Researcher: The target is a HicA family toxin of a type II toxin-antitoxin system, from Chloroflexota.

Target sequence: MSKKPEKTFALIFEKPDRNDIDWDDFITLLIYLGASIRQQGGSAHGIKLRNEYAVFHKPHPGHTLYQADLKRIRRFFTNAAIKKVEK

Starting minibinder: MSSEELIDAAFFLINRLQDYEDEAEEAEDSGEARELYDFLQIMEEILEAELEKMEEDEEEQDREELEGLLESLRSKKRYFERNFLSSSSQ

Here is the predicted structure of the unmutated complex.
């Protein structure tokens, strides 16, 4: 079962960095925010949110976001001017 | 080159920029900033030329996506020039 988008957003910005944030919950959050998602082939996913573009890779093996990706994801949300996710 | 191939190429470059930004935030500049800026310039020119050839009512979805990517790459080009190139070689 996927987490609610506002919870996933909070977990992404939590410190210390978490290692248990599910990829599918991240995708659910992006869709909730109105992002467009384009598969690039393989694990790569091209993301458009507002006027920001990024690429993220679906984890392999496993199903949770890499901690290294959390910094990149936070930067993406900040650049897209997403400061909070409302219910 | 097709619109789809251009879109894919633009996202590939975006991924390379993300890698560089992560490295620059964590450690010393890797020295790739000039190369990436040159790729941004080349991609900007290709996207501009493709958009000029596209008719407004043809391939409207692809046109809109290419326009958005072009503006994003222009913004990244300015950011790279300002932050990694203009003062770092002094």
């Amino acid at each position: 079962m996927s987490k609610k988008p506002e919870k996933t957003f909070a977990l992404i910005f939590e410190k210390p960095d978490r290692n248990d944030i599910d990829w599918d919950d991240f995708i659910t959050l992006l869709i909730y925010l109105g992002a467009s998602i384009r598969q690039q082939g393989g694990s790569a996913h091209g993301i458009k949110l507002r006027n920001e573009y990024a690429v993220f890779h679906k984890p392999h093996p496993g199903h949770t976001l890499y901690q290294a990706d959390l910094k990149r994801i936070r930067r993406f949300f900040t650049n897209a001017a997403i400061k909070k996710v409302e219910k | 080159m097709s619109s789809e191939e251009l879109i894919d190429a633009a996202f590939f470059l975006i991924n390379r920029l993300q890698d560089y930004e992560d490295e620059a935030e964590e450690a010393e500049d890797s020295g790739e900033a000039r190369e990436l800026y040159d790729f941004l310039q080349i991609m900007e020119e290709i996207l501009e030329a493709e958009l000029e050839k596209m008719e407004e009512d043809e391939e409207e979805q692809d046109r809109e996506e290419l326009e958005g990517l072009l503006e994003s790459l222009r913004s990244k080009k300015r950011y790279f020039e300002r932050n990694f190139l203009s003062s770092s070689s002094q």

Modeller: All structures and binding outcomes here are computed, and none has been tested experimentally.

Researcher: Binder Glu65, on helix 3, grazes the target's Arg38 and Tyr53. How does Glu65Arg rate for affinity?

Modeller: Strongly negative, most likely. No reliable complex is predicted. Reversing the charge may repel the target's Arg38.

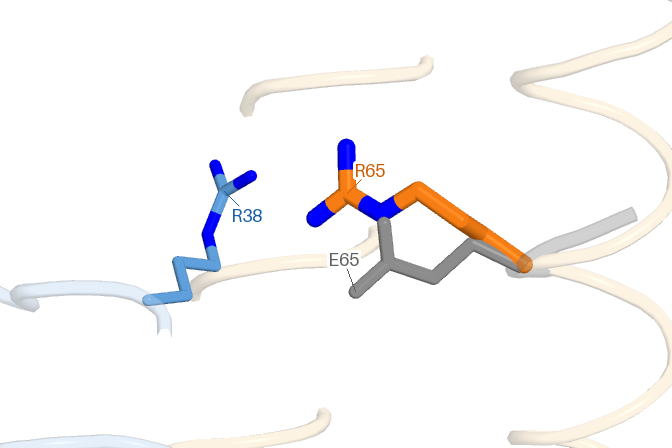
Glu65Arg overlaid on the parent's pose near Arg38, with the old side chain gray, the new orange and target residues blue. Dashes in these pictures mark polar contacts in a single prediction; the text counts only contacts that most of the models share.

Researcher: Binder Glu4 makes a salt bridge and a backbone hydrogen bond with target Arg38, while Leu69 rests on target Tyr53. Does Glu4Asp + Leu69Phe strengthen binding?

Modeller: No, predicted binding gets weaker. Both positions keep their contacts, so these don't explain the loss.

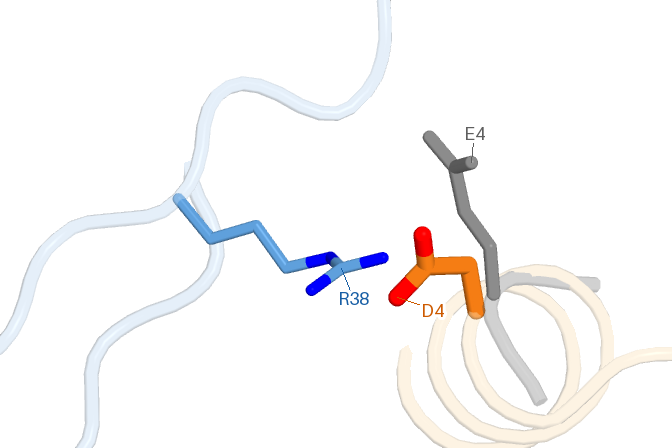
Glu4Asp with target Arg38.

Researcher: Binder Gln18 touches the target's Ala54, Val55 and Arg72, and hydrogen-bonds to Val55's backbone. Asp19 pairs with that arginine. What does Gln18Glu + Asp19Tyr do to complex formation?

Modeller: It is predicted to be heavily disfavoured, with no dependable binding mode. Glutamate lacks glutamine's hydrogen-bond donor and tyrosine cannot form the salt bridge; either could matter.

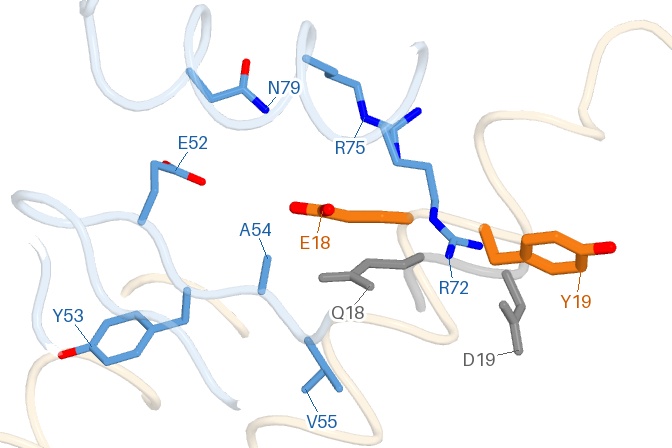
Gln18Glu + Asp19Tyr with target Ala54, Val55 and Arg72.

Researcher: Binder Glu21 forms a salt bridge with target Arg75. How would you rate Gln18Leu + Glu21Arg, which also changes that glutamine?

Modeller: Very negative, most likely, with the binder's placement uncertain. Leucine's side chain cannot hydrogen-bond, and the new arginine would face a like charge, though the effects can't be separated.

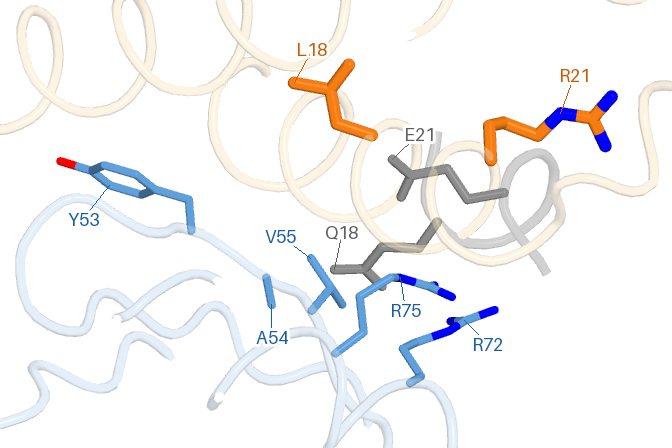
Gln18Leu + Glu21Arg overlaid on the parent's pose, with target Val55, Arg72 and Arg75.

Researcher: Back to binder Leu69, against target Tyr53. Does Leu69Arg strengthen binding?

Modeller: No, predicted binding gets much weaker, and no clear arrangement emerges. A long, charged side chain probably suits this aromatic contact poorly.

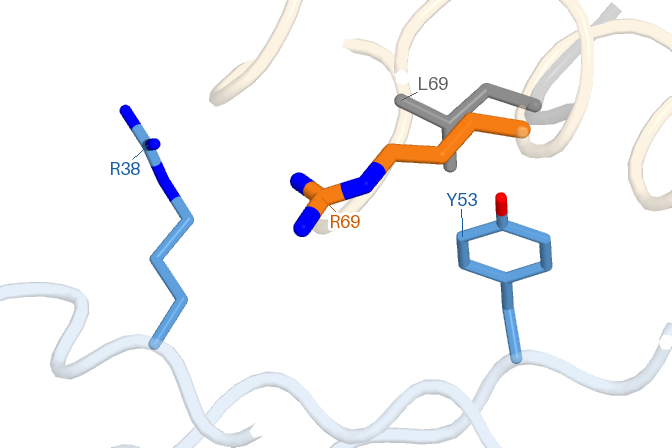
Leu69Arg overlaid on the parent's pose, with target Arg38 and Tyr53.

Researcher: Binder Phe11, on helix 1, lies against the target's Arg38, Gln40, Gly46, Tyr53 and Val55. What do you expect from Phe11Leu?

Modeller: Complex formation is predicted to be strongly disfavoured, leaving no trustworthy structure. Leucine stays hydrophobic, but probably cannot cover this strand surface as a flat ring does.

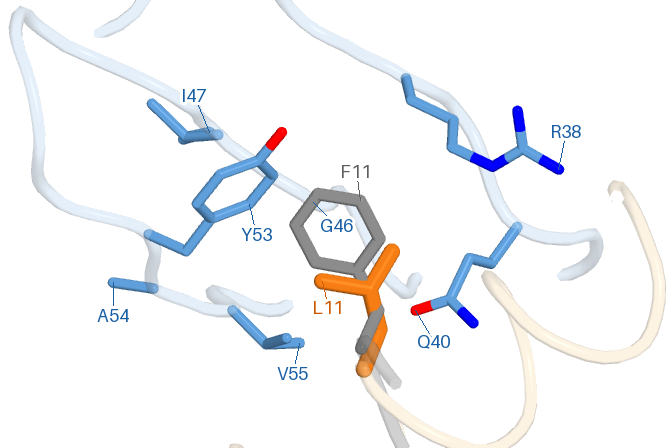
Phe11Leu with target Arg38, Gln40, Gly46, Tyr53 and Val55.

Researcher: Binder Ile7 leans on target Arg38, and Glu25 pairs with target Lys71 and Arg75. Is Ile7Ala + Glu25Gln positive, negative or null?

Modeller: Strongly negative, most likely. The model cannot place this mutant reliably. Lost packing, lost charge or both may be responsible.

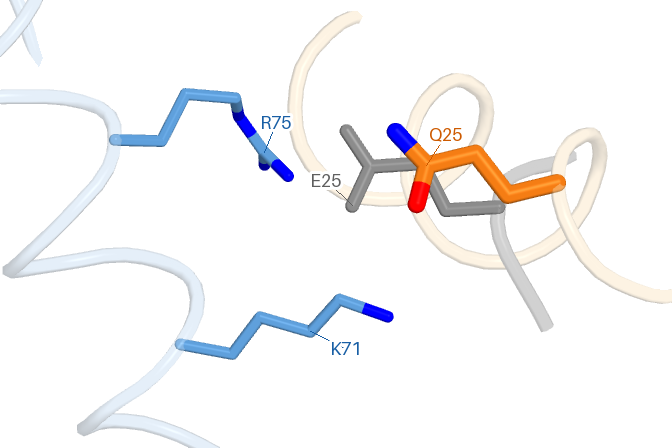
Glu25Gln overlaid on the parent's pose, with target Lys71 and Arg75.

Researcher: Binder Gly68 only brushes target Tyr53, while Gln18 bonds to the target's Val55 backbone. Does Gln18Leu + Gly68Ala strengthen binding?

Modeller: No, predicted binding is far weaker, without a convincing complex. Every mutant replacing Gln18 so far fares badly, suggesting its amide matters, but each carries a second mutation.

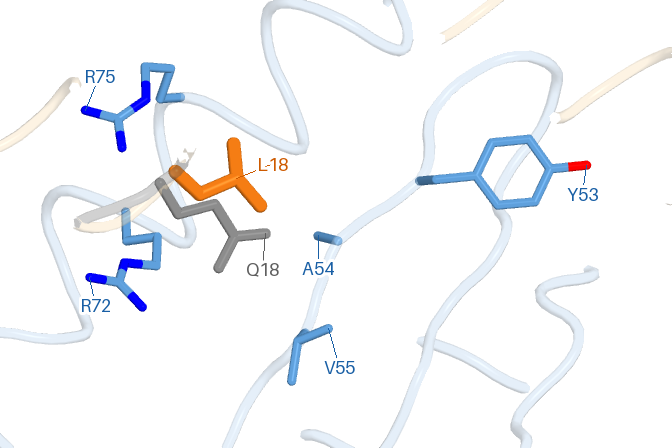
Gln18Leu overlaid on the parent's pose, with target Ala54, Val55 and Arg72.

Researcher: What about Ile7Thr alone, at the binder's contact with target Arg38?

Modeller: It is predicted to leave complex formation about the same, so the parent sequence stays. Threonine still touches Arg38, and binder Glu21 gains packing against target Arg75. A smaller branched residue apparently suffices.

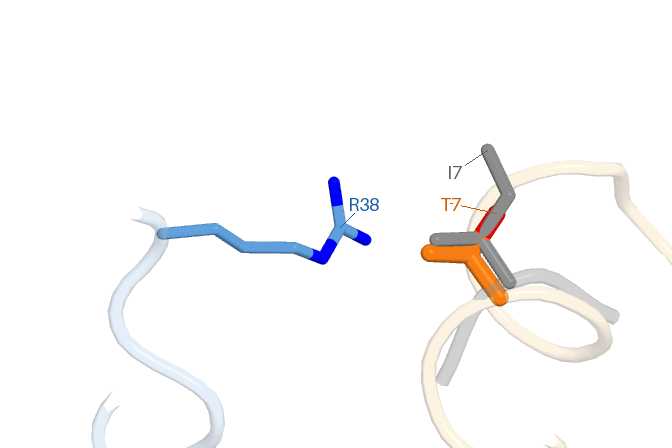
Ile7Thr with target Arg38.

Researcher: Binder Ile14 sits against the target's Tyr53 and Ala54. How does Ile14Arg rate?

Modeller: Very negative, most likely, with no well-defined complex. It plausibly forces a bulky charge into a hydrophobic contact.

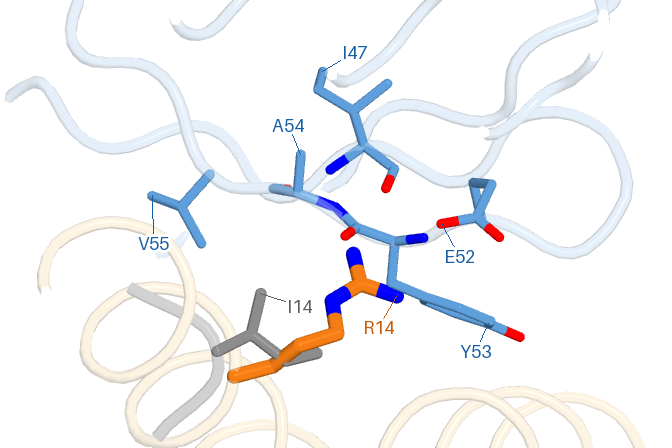
Ile14Arg overlaid on the parent's pose, with target Tyr53 and Ala54.

Researcher: Binder Phe11 covers the target's strands, and Glu25 pairs with its Lys71 and Arg75. Does Phe11Met + Glu25Met strengthen binding?

Modeller: No, predicted binding gets weaker, and the placement is unreliable. Losing the ring or the charge could explain it, consistent with the earlier mutants at both positions.

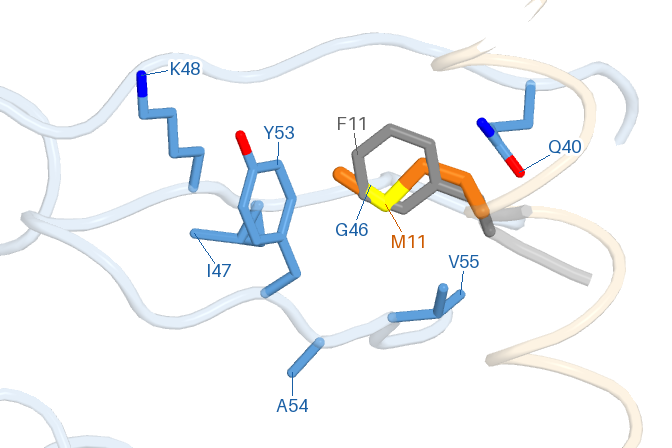
Phe11Met with target Gln40, Gly46, Tyr53 and Val55.

Researcher: Binder Lys76, on helix 3, scarcely reaches target Asn79. What does Lys76Arg do to complex formation?

Modeller: It is predicted to be favoured, and this becomes the parent sequence. The arginine hydrogen-bonds to the target's Tyr53 backbone, perhaps helped by its longer reach. The gain comes despite losing the salt bridges from binder Glu25 to target Arg75 and binder Glu26 to target Lys71.

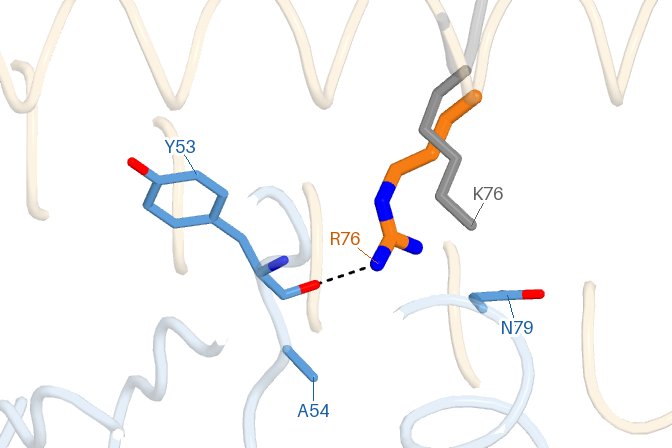
Lys76Arg with target Tyr53, Ala54 and Asn79.

Researcher: Binder Leu51, on helix 2, has no consistent target contact, while Ser72 touches target Tyr53. How do you rate Leu51Ile + Ser72Phe?

Modeller: Positive, most likely, and both mutations join the parent sequence. The new phenylalanine lies against target Glu52 and Tyr53, while Ile51 stays off the interface. Binder Leu69 gains a backbone hydrogen bond to Tyr53, and binder Arg76 loses its bond there. The ring's broader packing is a plausible cause, though it isn't isolated.

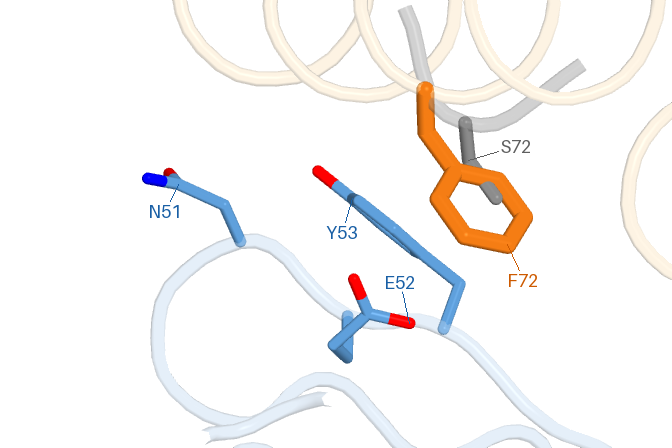
Ser72Phe with target Asn51, Glu52 and Tyr53.

Researcher: Binder Asn15 touches target Val55, and Leu69 both packs and bonds with target Tyr53. Does Asn15Lys + Leu69Phe strengthen binding?

Modeller: No, predicted binding gets weaker. The lysine reaches target Val55 and His57 but sits near target Arg72, which may repel it. Phe69 keeps leucine's contacts, yet appeared in an earlier weaker mutant, so it may contribute.

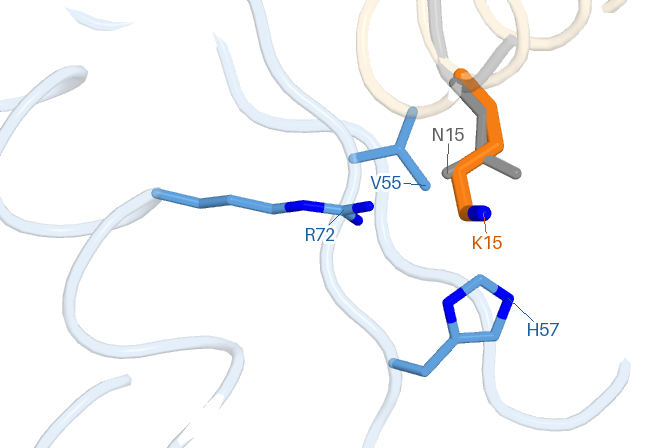
Asn15Lys with target Val55, His57 and Arg72.

Researcher: Binder Glu21 pairs with target Arg75, and Asp22 with target Arg72 and Arg75. What do you predict for Glu21Asn + Asp22Asn?

Modeller: Complex formation is predicted to be strongly disfavoured, with no settled arrangement. Neutral amides probably cannot replace acids against this positively charged target helix.

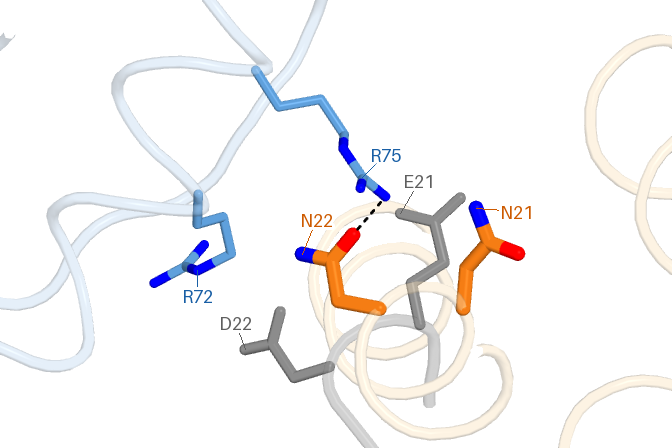
Glu21Asn + Asp22Asn with target Arg72 and Arg75.

Researcher: Neither Ser75 nor Arg76 of the binder now contacts the target consistently. How does Ser75Arg + Arg76Lys rate?

Modeller: Positive, most likely, making this the parent sequence. The binder's new Arg75 forms a salt bridge with target Glu52 and hydrogen-bonds to target Asn51's backbone. The restored Lys76 makes no lasting contact, and binder Glu25 loses its bridge to target Lys71. Pairing with Glu52 probably helps, although the mutations come together.

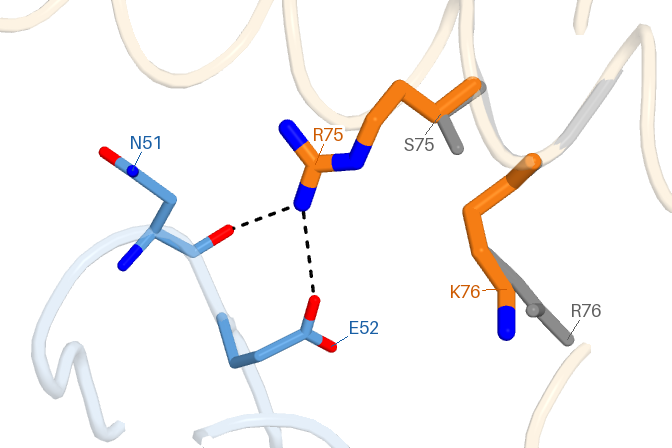
Ser75Arg + Arg76Lys with target Asn51 and Glu52.

Researcher: Binder Glu21 still pairs with target Arg75, and Phe72 covers target Glu52 and Tyr53. Does Glu21Ser + Phe72Arg strengthen binding?

Modeller: No, predicted binding gets far weaker, with no credible complex. An acid and an aromatic ring disappear together, and either loss could be responsible.

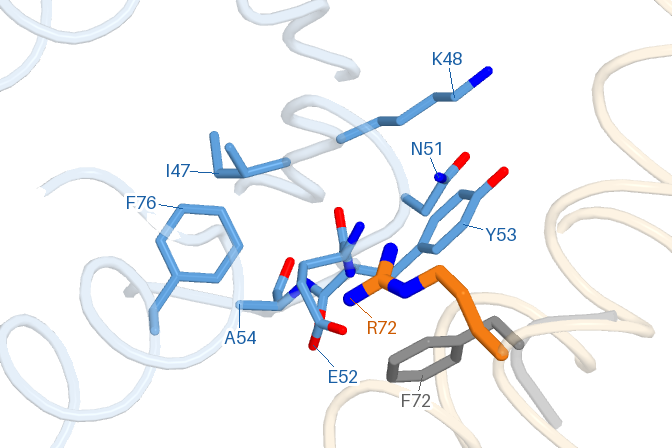
Phe72Arg overlaid on the parent's pose, with target Glu52 and Tyr53.

Researcher: Which design is best overall?

Modeller: The one carrying Leu51Ile + Ser72Phe + Ser75Arg, with position 76 back to lysine. Its interface is confidently modelled, and it is predicted to bind far better than the start.

Final sequence: MSSEELIDAAFFLINRLQDYEDEAEEAEDSGEARELYDFLQIMEEILEAEIEKMEEDEEEQDREELEGLLEFLRRKKRYFERNFLSSSSQ

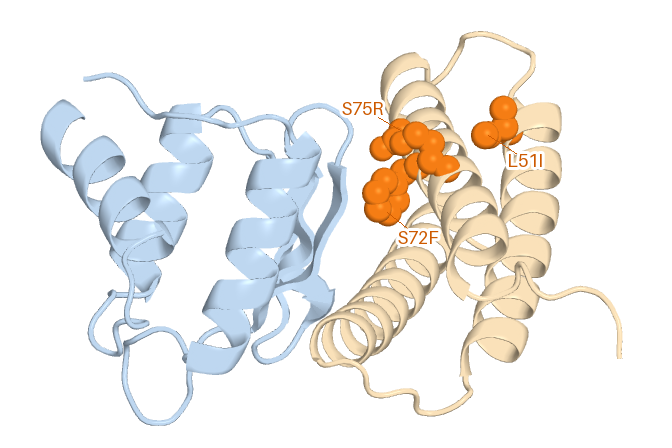
The final complex, with the target pale blue, the binder pale orange and side chains differing from the start as orange spheres.

Researcher: What does this target want from a binder?

Modeller: The predictions favour a hydrophobic centre flanked by matched charges. On binder helix 1, Phe11 and Ile14 cover the target's strands around Tyr53, Gln18 bonds to the Val55 backbone, and position 7 accepts isoleucine or threonine. Acids at binder positions 4 and 8 meet target Arg38, while those at 19, 21, 22, 25 and 26 meet target Lys71, Arg72 and Arg75. On helix 3, the favoured arrangement has Leu69 and Phe72 against target Tyr53, with an arginine at binder position 75 reaching target Glu52.

The predictions argue against losing the ring at binder position 11 or putting arginine at 14, 65 or 69. On the less certain evidence of paired mutations, they also discourage replacing Gln18, neutralising the acidic cluster, or placing positive charge beside the target's arginines.